# Shaping a minibinder for an Opisthorchis MD-2-related protein

The target is an MD-2-related lipid-recognition domain-containing protein from Opisthorchis, possibly just one domain of it.

Target sequence: MRVPHSLLLFTSVSLFVNAGTVRYTDCGSSVTVHSVAVEPCYGTPCSLSRGSTATTQISFQADQHAGSGGKAEVSGIVGGFSVPVKLDSPQICGHVQPKCPLQSGQWYTYTKAMYIDPSYSPMQLSVRWVLKDSYGGQMVCVEIPVQLV

Starting design: QFEFDFDLSNYDDPEEYLRRLERYIEELQRRRAAASSDDDASEIDQRLQAAQAARQLLMFYIKQEEQSQ

Folding the sequences together gives this model.
């Protein structure tokens, strides 16, 4: 009988650790960012379909400056150009779990779905998410390379 | 040679920024037509691809701002 316990443990960790989680660049977060996820995500960089919705999740640990939470901002970064992307509901509160107010030392997951307009051409860019505190300070800054298909 | 500020946050008027970006693209196209080496042409082509992608993003942003007014 050949049933290596190492294989079961190895398979469980390898197959499910990367579900939805993506590589990102930290662009100046003042708090600890633990993970970024994009769903759906196909490949590296994530291939995102035009005409579909992509959901981003950012897990971070709030600090003493977070307060009631501020606004999220999104930009498209391509070839050094930084172009803002409009968010319909930019307030962080209403999009985090657990609910606001943000308490120092607590872990939060920010979640936001965004529709990708089908009129875009295929392109590769980085999507920058900035989550600001109630004073306009930068709590989270992450850049996620993506390919629009 | 036309210089360009790549950061939209320096402008209060996205439509003026778009006009500047379109003039920048036109200048790059003129330089591309005049390019005499493969290295120069490749560098200009990379910049053009980025500028045209930025133009698409900016046009969509402007359209969304108009629809929310």
């Amino acid at each position: 009988m050949r049933v290596p316990h190492s294989l079961l443990l190895f398979t469980s960790v390898s197959l499910f650790v990367n579900a939805g989680t993506v590589r990102y660049t930290d662009c100046g977060s003042s708090v600890t960012v633990h993970s970024v996820a994009v769903e759906p995500c196909y490949g590296t960089p994530c291939s995102l379909s035009r005409g579909s919705t992509a959901t981003t999740q950012i897990s971070f640990q709030a600090d003493q400056h977070a307060g009631s939470g501020g606004k999220a901002e999104v930009s498209g970064i391509v070839g050094g150009f930084s172009v803002p992307v409009k968010l319909d509901s930019p307030q962080i509160c209403g999009h985090v779990q657990p609910k606001c107010p943000l308490q120092s030392g607590q872990w939060y997951t920010y979640t936001k779905a965004m529709y990708i307009d089908p009129s875009y051409s295929p392109m590769q860019l980085s999507v920058r998410w900035v989550l600001k505190d109630s004073y306009g300070g930068q709590m989270v800054c992450v850049e996620i390379p993506v390919q629009l298909v | 040679q036309f210089e360009f500020d790549f950061d939209l946050s320096n402008y209060d008027d996205p439509e003026e920024y778009l006009r500047r970006l379109e003039r920048y693209i036109e200048e790059l196209q003129r330089r591309r037509a005049a390019a005499s080496s493969d290295d120069d042409a490749s560098e200009i082509d990379q910049r053009l691809q980025a500028a045209q992608a930025a133009r698409q993003l900016l046009m969509f942003y402007i359209k969304q701002e108009e629809q929310s007014q």

The 69-residue binder lays its second helix across the target. Binder A50, A51 and A54 gather around target F81, joined by L21 and Y24 from the first helix and F4 and F6 from the N-terminal loop. Binder L57 sits among target G76, V83, Y120, M123 and L125, while Y61, Q64, E65 and S68 meet target K86.

All structures and effects on binding here are computed estimates, untested by experiment. Each step modifies the current lead, initially the starting design, and is compared with it.

## A54F + L57V + S68E

What happens when the second helix takes a phenylalanine, a valine and a glutamate? The combination is predicted to be severely damaging and is dropped.

No reliable bound arrangement emerges, so the new contacts are unknown. Plausibly, phenylalanine crowds target F81 where alanine fits, and valine underfills the hydrophobic patch that leucine occupies. The fate of the hydrogen bond from S68 to target K86 is equally unclear.

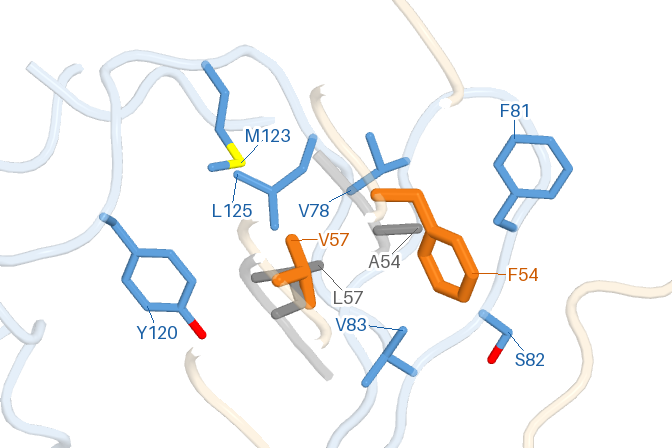
L57V and A54F near target F81, V83 and M123, with old side chains gray, new ones orange and target residues blue. These views use one predicted model apiece and draw its polar contacts as dashes; the description keeps to bonds found in a majority of the models.

## R47E + E65T

Does reversing one charge and removing another matter? The pair is predicted to be tolerated, with no clear gain, so the lead stays.

R47 donates a hydrogen bond to the backbone of target G79, whereas glutamate only grazes F81. Threonine cannot keep the salt bridge from E65 to target K86, and binder L8 also leaves target P84. These interactions appear dispensable.

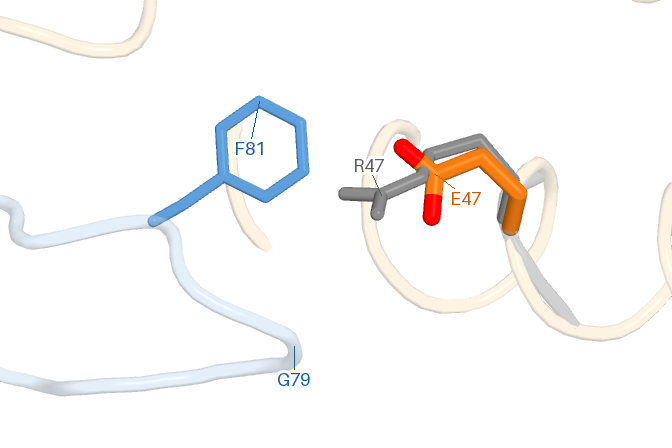
R47E beside target G79 and F81.

## A53N + F60V

How does the helix fare with a polar residue at 53 and a smaller one at 60? These changes are expected to enhance affinity, and both enter the current lead.

N53 keeps alanine's contacts with target V78 and M123, and V60 keeps phenylalanine's with D117 and Y120. Binder Q56 trades a hydrogen bond to target S121 for one to the S119 backbone, and Q64 gains one to D117. Removing the ring may let these polar neighbors settle against the target loop.

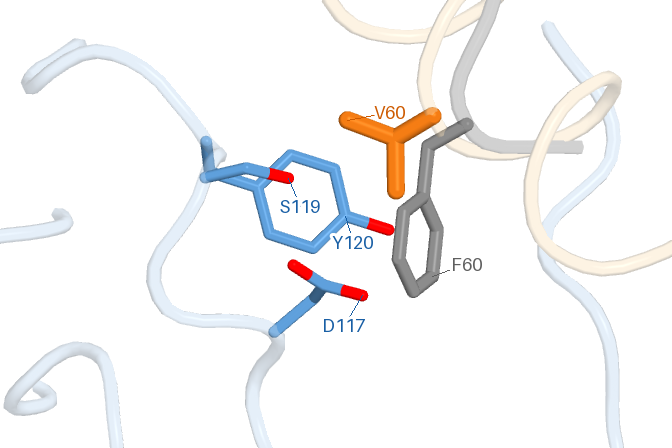
F60V beside target D117, S119 and Y120.

## A54K + K63G

What if a lysine appears at 54 and disappears from 63? Affinity is expected to fall sharply, and neither change is kept.

K54 still touches target F81, but brings a long, charged side chain to a nonpolar spot. Despite new contacts farther along the helix, binder F4 loses F81, and F6 loses target G80 and its backbone hydrogen bond with S82. Glycine gives up K63's hydrogen bond to target S119 and may loosen the helix.

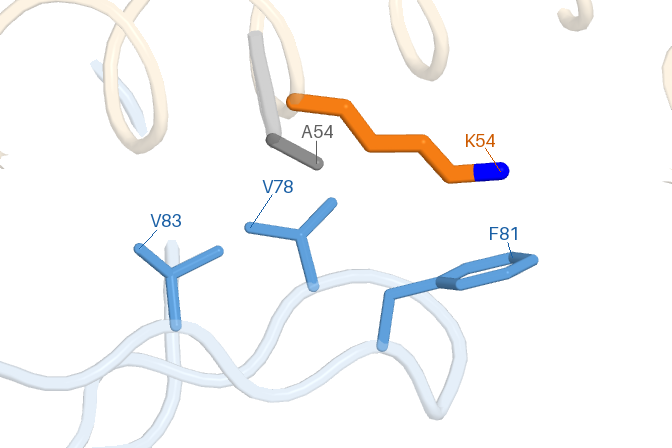
A54K among target V78, F81 and V83.

## A50F + L58K

What comes of an aromatic ring at 50 and a charge at 58? This pair is predicted to be damaging and is set aside.

F50 rests against target V78, G79 and F81, which alanine only brushes, yet F4 and F6 lose the same contacts as in the previous step. K58 stays beside target V83, a greasy partner ill suited to a charge. Either change could be responsible.

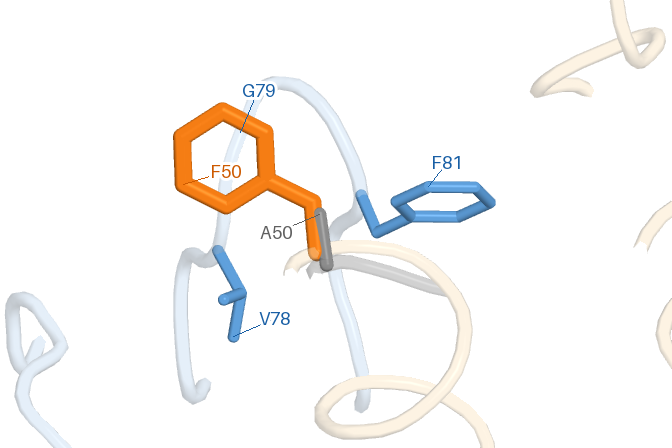
A50F beside target V78, G79 and F81.

## A51L + L57M + Q64I

How do three hydrophobic replacements perform? They are expected to reduce affinity, leaving the lead as it is.

L51 keeps alanine's contact with target F81, but M57 loses G76. Isoleucine touches target K86 and D117 without being able to form Q64's hydrogen bond to D117. Binder F6 also loses its hold on target G80 and S82. Shape and polar pairing may matter more here than added hydrophobicity.

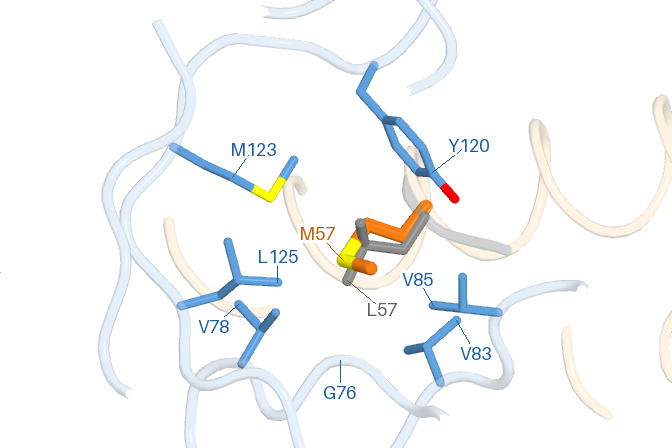
L57M among target G76, V83, Y120, M123 and L125.

## F2L + N53A + M59A

What follows when 53 returns to alanine and two other side chains shrink? The prediction is that all this is tolerated without improvement, so the lead retains N53.

Positions 2 and 59 have no lasting contact with the target before or after, and A53 meets target V78 and M123 just as asparagine does. This suggests that the earlier gain owes more to F60V, although that change is never tested alone.

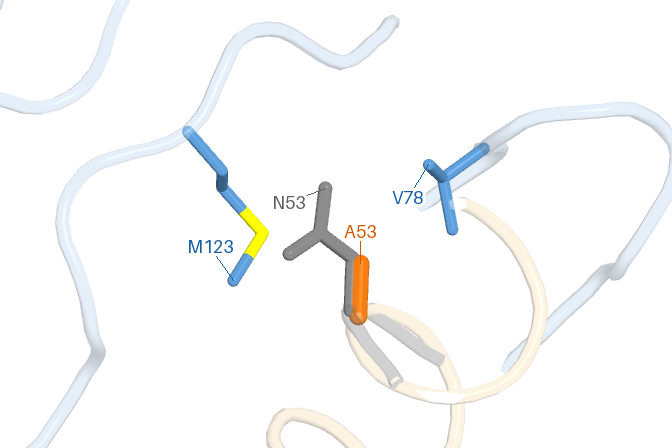
N53A beside target V78 and M123.

## L57M + V60Y + Y61W

What do methionine and two large rings do to the helix face? A large reduction in affinity is expected, and the changes are discarded.

M57 again misses target G76, and W61 keeps P84 and V85 but loses K86. Y60 forms a hydrogen bond to target D117, while binder Q64 loses its own. That fits the idea that a ring at 60 interferes with its neighbors, though the three effects cannot be separated.

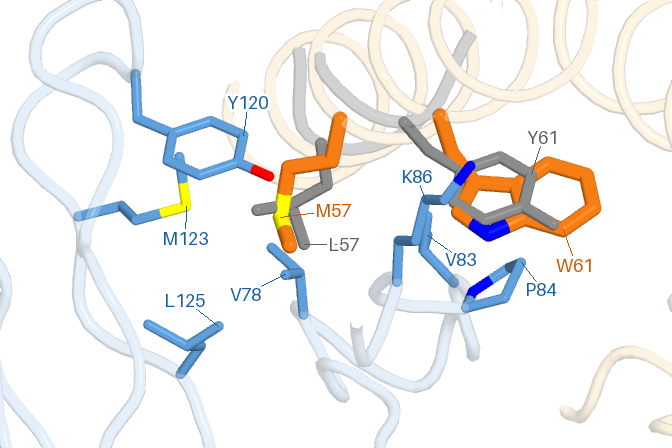
L57M and Y61W with target V83, P84, K86, Y120 and M123.

## F4M + A50I

What about methionine in the loop and isoleucine at 50? Predicted affinity hardly moves, and the lead is unchanged.

M4 gives up phenylalanine's contact with target F81, while I50 sits more fully against V78, G79 and F81 than alanine does. Binder N53 loses target V78. The effects may cancel, or each may simply be small.

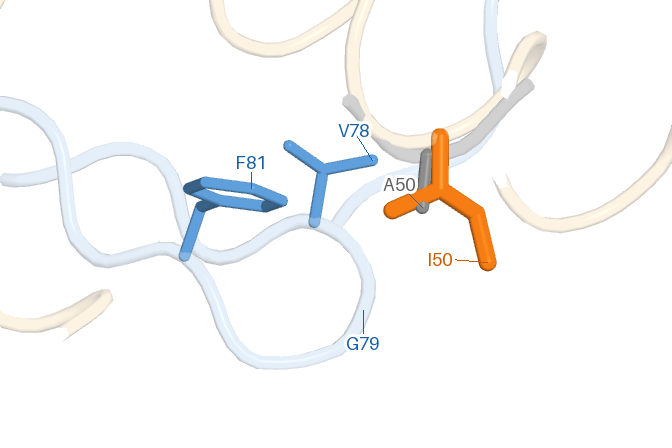
A50I beside target V78, G79 and F81.

## D7T + A50N + Q56N

How does a set of small, uncharged polar residues behave? It is predicted to be advantageous, and all three changes join the current lead.

N56, shorter than glutamine, keeps the hydrogen bonds to the target S119 and S121 backbone and adds another to S121, plus contact with M123. N50 settles against target G79, while T7 drops aspartate's faint contact with S82. A closer fit at 56 is a plausible cause, though not isolated. F6 loses its backbone hydrogen bond with target S82, so that bond seems inessential.

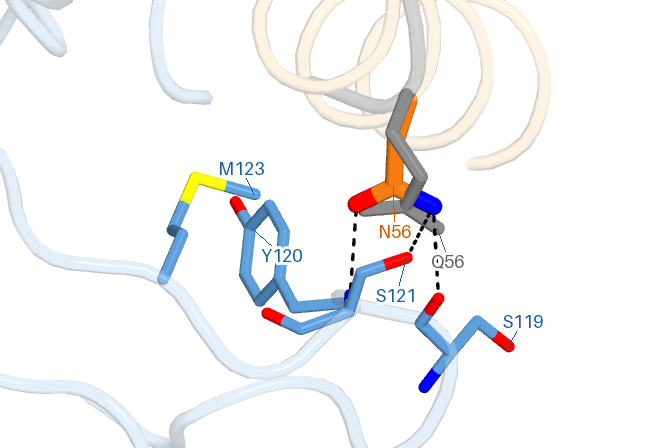
Q56N beside target S119, Y120, S121 and M123.

## L57I + Y61E + K63Y

What happens when leucine becomes its isomer and two charges shift? The trio is expected to reduce affinity and is not carried forward.

Isoleucine, branched closer to the backbone, loses target G76 and L125. E61 forms hydrogen bonds to target Y120 and the K86 backbone but abandons P84. Y63 gives up lysine's salt bridge with target D117 and its hydrogen bond to S119. The new polar links apparently fail to repay these losses.

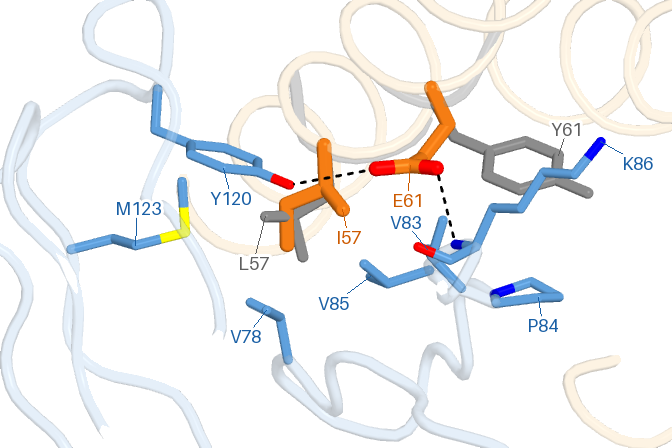
L57I and Y61E with target V83, P84, V85, K86 and Y120.

## F6M + R47E

What if methionine replaces the ring at 6 while 47 turns acidic? Both are predicted to be tolerated, about level with the lead, which stays.

M6 keeps target F81 and exchanges G80 for S82, so a flexible hydrophobic side chain seems adequate. R47 has no persistent target contact in this lead, and glutamate merely skims F81. Binder N50 gains contact with target V78 and F81, to no clear benefit.

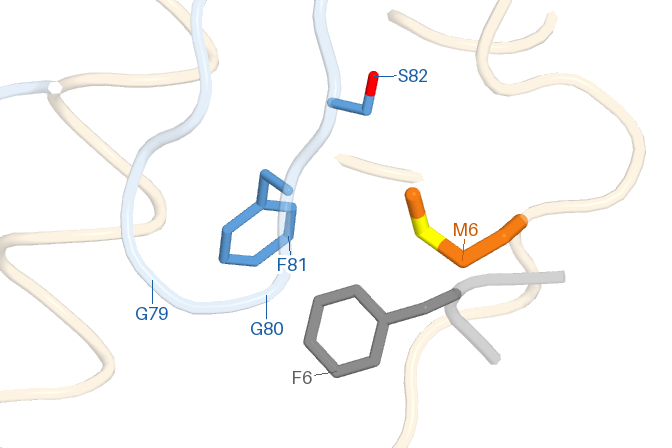
F6M beside target G80, F81 and S82.

## F6N + L57F + E65R

How do a polar loop residue, a ring at 57 and a charge reversal combine? The result is predicted to be damaging, and the lead holds.

F57 keeps all of leucine's partners and adds target V78 and V85, so broader contact does not guarantee a better design. N6 swaps nonpolar contact with target F81 for a hydrogen bond to the G80 backbone. R65 puts a like charge near target K86, and both the salt bridge and S68's hydrogen bond disappear. Repulsion may contribute, since threonine at 65 is tolerated.

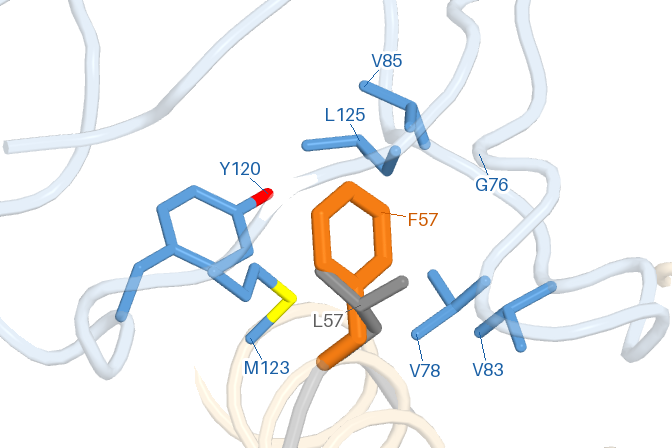
L57F among target V78, V83, V85, Y120, M123 and L125.

## F6W + Y17L + Q64P

What do tryptophan, leucine and proline bring to these positions? Together they are expected to reduce affinity, so none is retained.

W6 spreads over target F81, S82 and V83 and forms a hydrogen bond to the S82 backbone. L17 loses tyrosine's bond to that backbone and its contact with V83. P64 leaves target D117 and K86, and binder E65 and S68 lose their bonds to K86 too. Proline, lacking a backbone NH, probably disturbs the helix end.

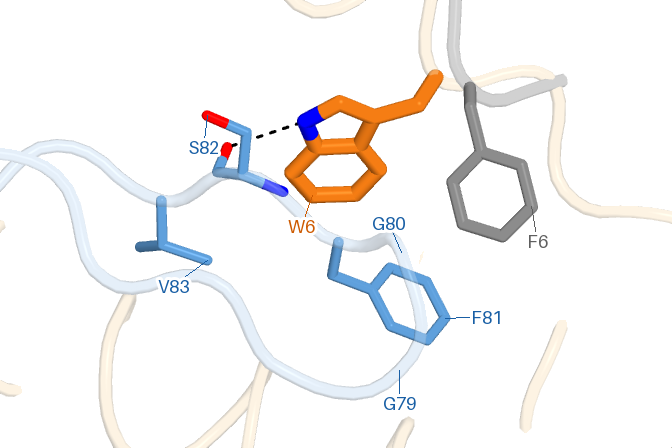
F6W beside target F81, S82 and V83.

## F4V + F6M + Y11F

Does remodeling three aromatic residues in the loop make a difference? Little change in affinity is expected, and the lead remains.

V4 leaves target F81, while M6 still touches it. Without tyrosine's hydroxyl, F11 loses the hydrogen bonds to target S82 and V83 and touches only P84. The contacts do not explain why these losses cost so little.

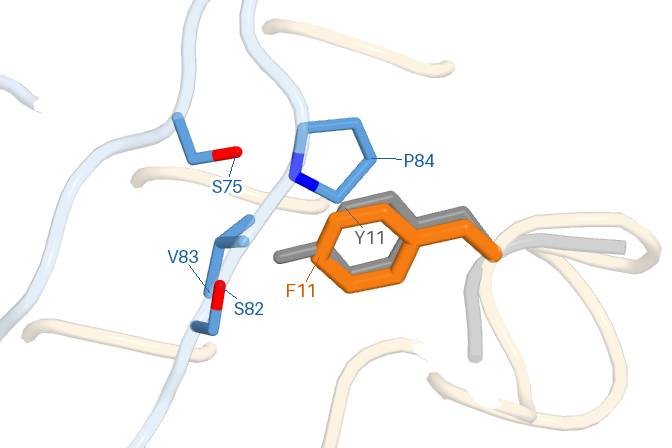
Y11F near target S82, V83 and P84.

## F4L + L58F + E65G

What results from leucine at 4, phenylalanine at 58 and glycine at 65? This set is predicted to be damaging and is left behind.

L4 loses target F81 and G65 loses the K86 salt bridge, but similar losses are tolerated in other steps. F58 still meets target V83, while binder Y17 loses its bond to the S82 backbone and Y61 loses K86. Crowding by the ring, or fraying of the helix at glycine, could explain this.

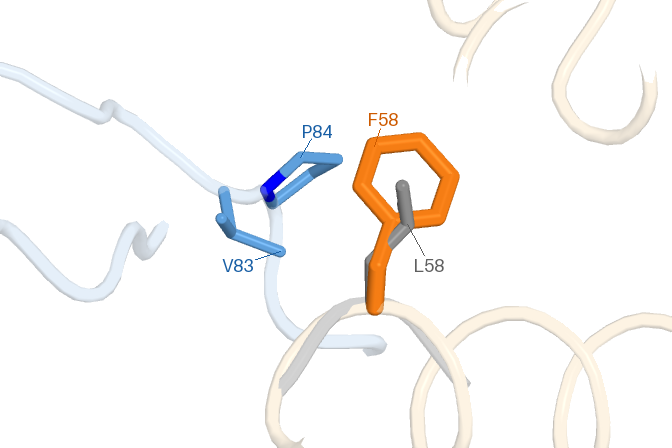
L58F beside target V83 and P84.

## What this target wants from a binder

The best design overall carries D7T + A50N + A53N + Q56N + F60V. Its modeled interface is confident, and it is expected to enhance affinity greatly over the start.

Final design: QFEFDFTLSNYDDPEEYLRRLERYIEELQRRRAAASSDDDASEIDQRLQNAQNARNLLMVYIKQEEQSQ

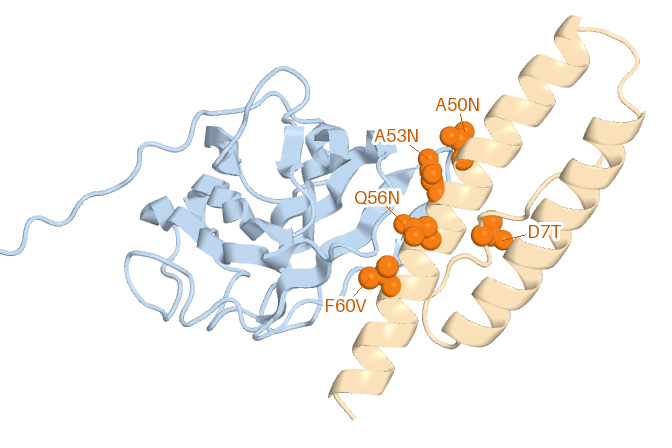
The final complex, with the target pale blue, the binder pale orange and side chains that differ from the start as orange spheres.

Because changes always come in groups, preferences at single positions are inferences. The predictions favor a close-fitting hydrophobic center: alanine at binder 51 and 54 against target F81, with L21 and Y24 nearby, leucine at 57 among target V83, Y120, M123 and L125, and leucine at 58 against V83. Every design that alters 51, 54, 57 or 58 falls behind.

Along the target loop from D117 to S121, they favor a compact V60 flanked by polar partners, N56, K63 and Q64. They also favor keeping Y61 over target P84, V85 and K86, and Y17 beside S82. Binder positions 4, 47, 50 and 53 allow some variety, as do 6 with methionine, 11 with phenylalanine and 65 with threonine.

The models argue against bulk or charge at 54 and 58, large rings at 60, a positive charge at 65 facing target K86, and glycine or proline in the second helix.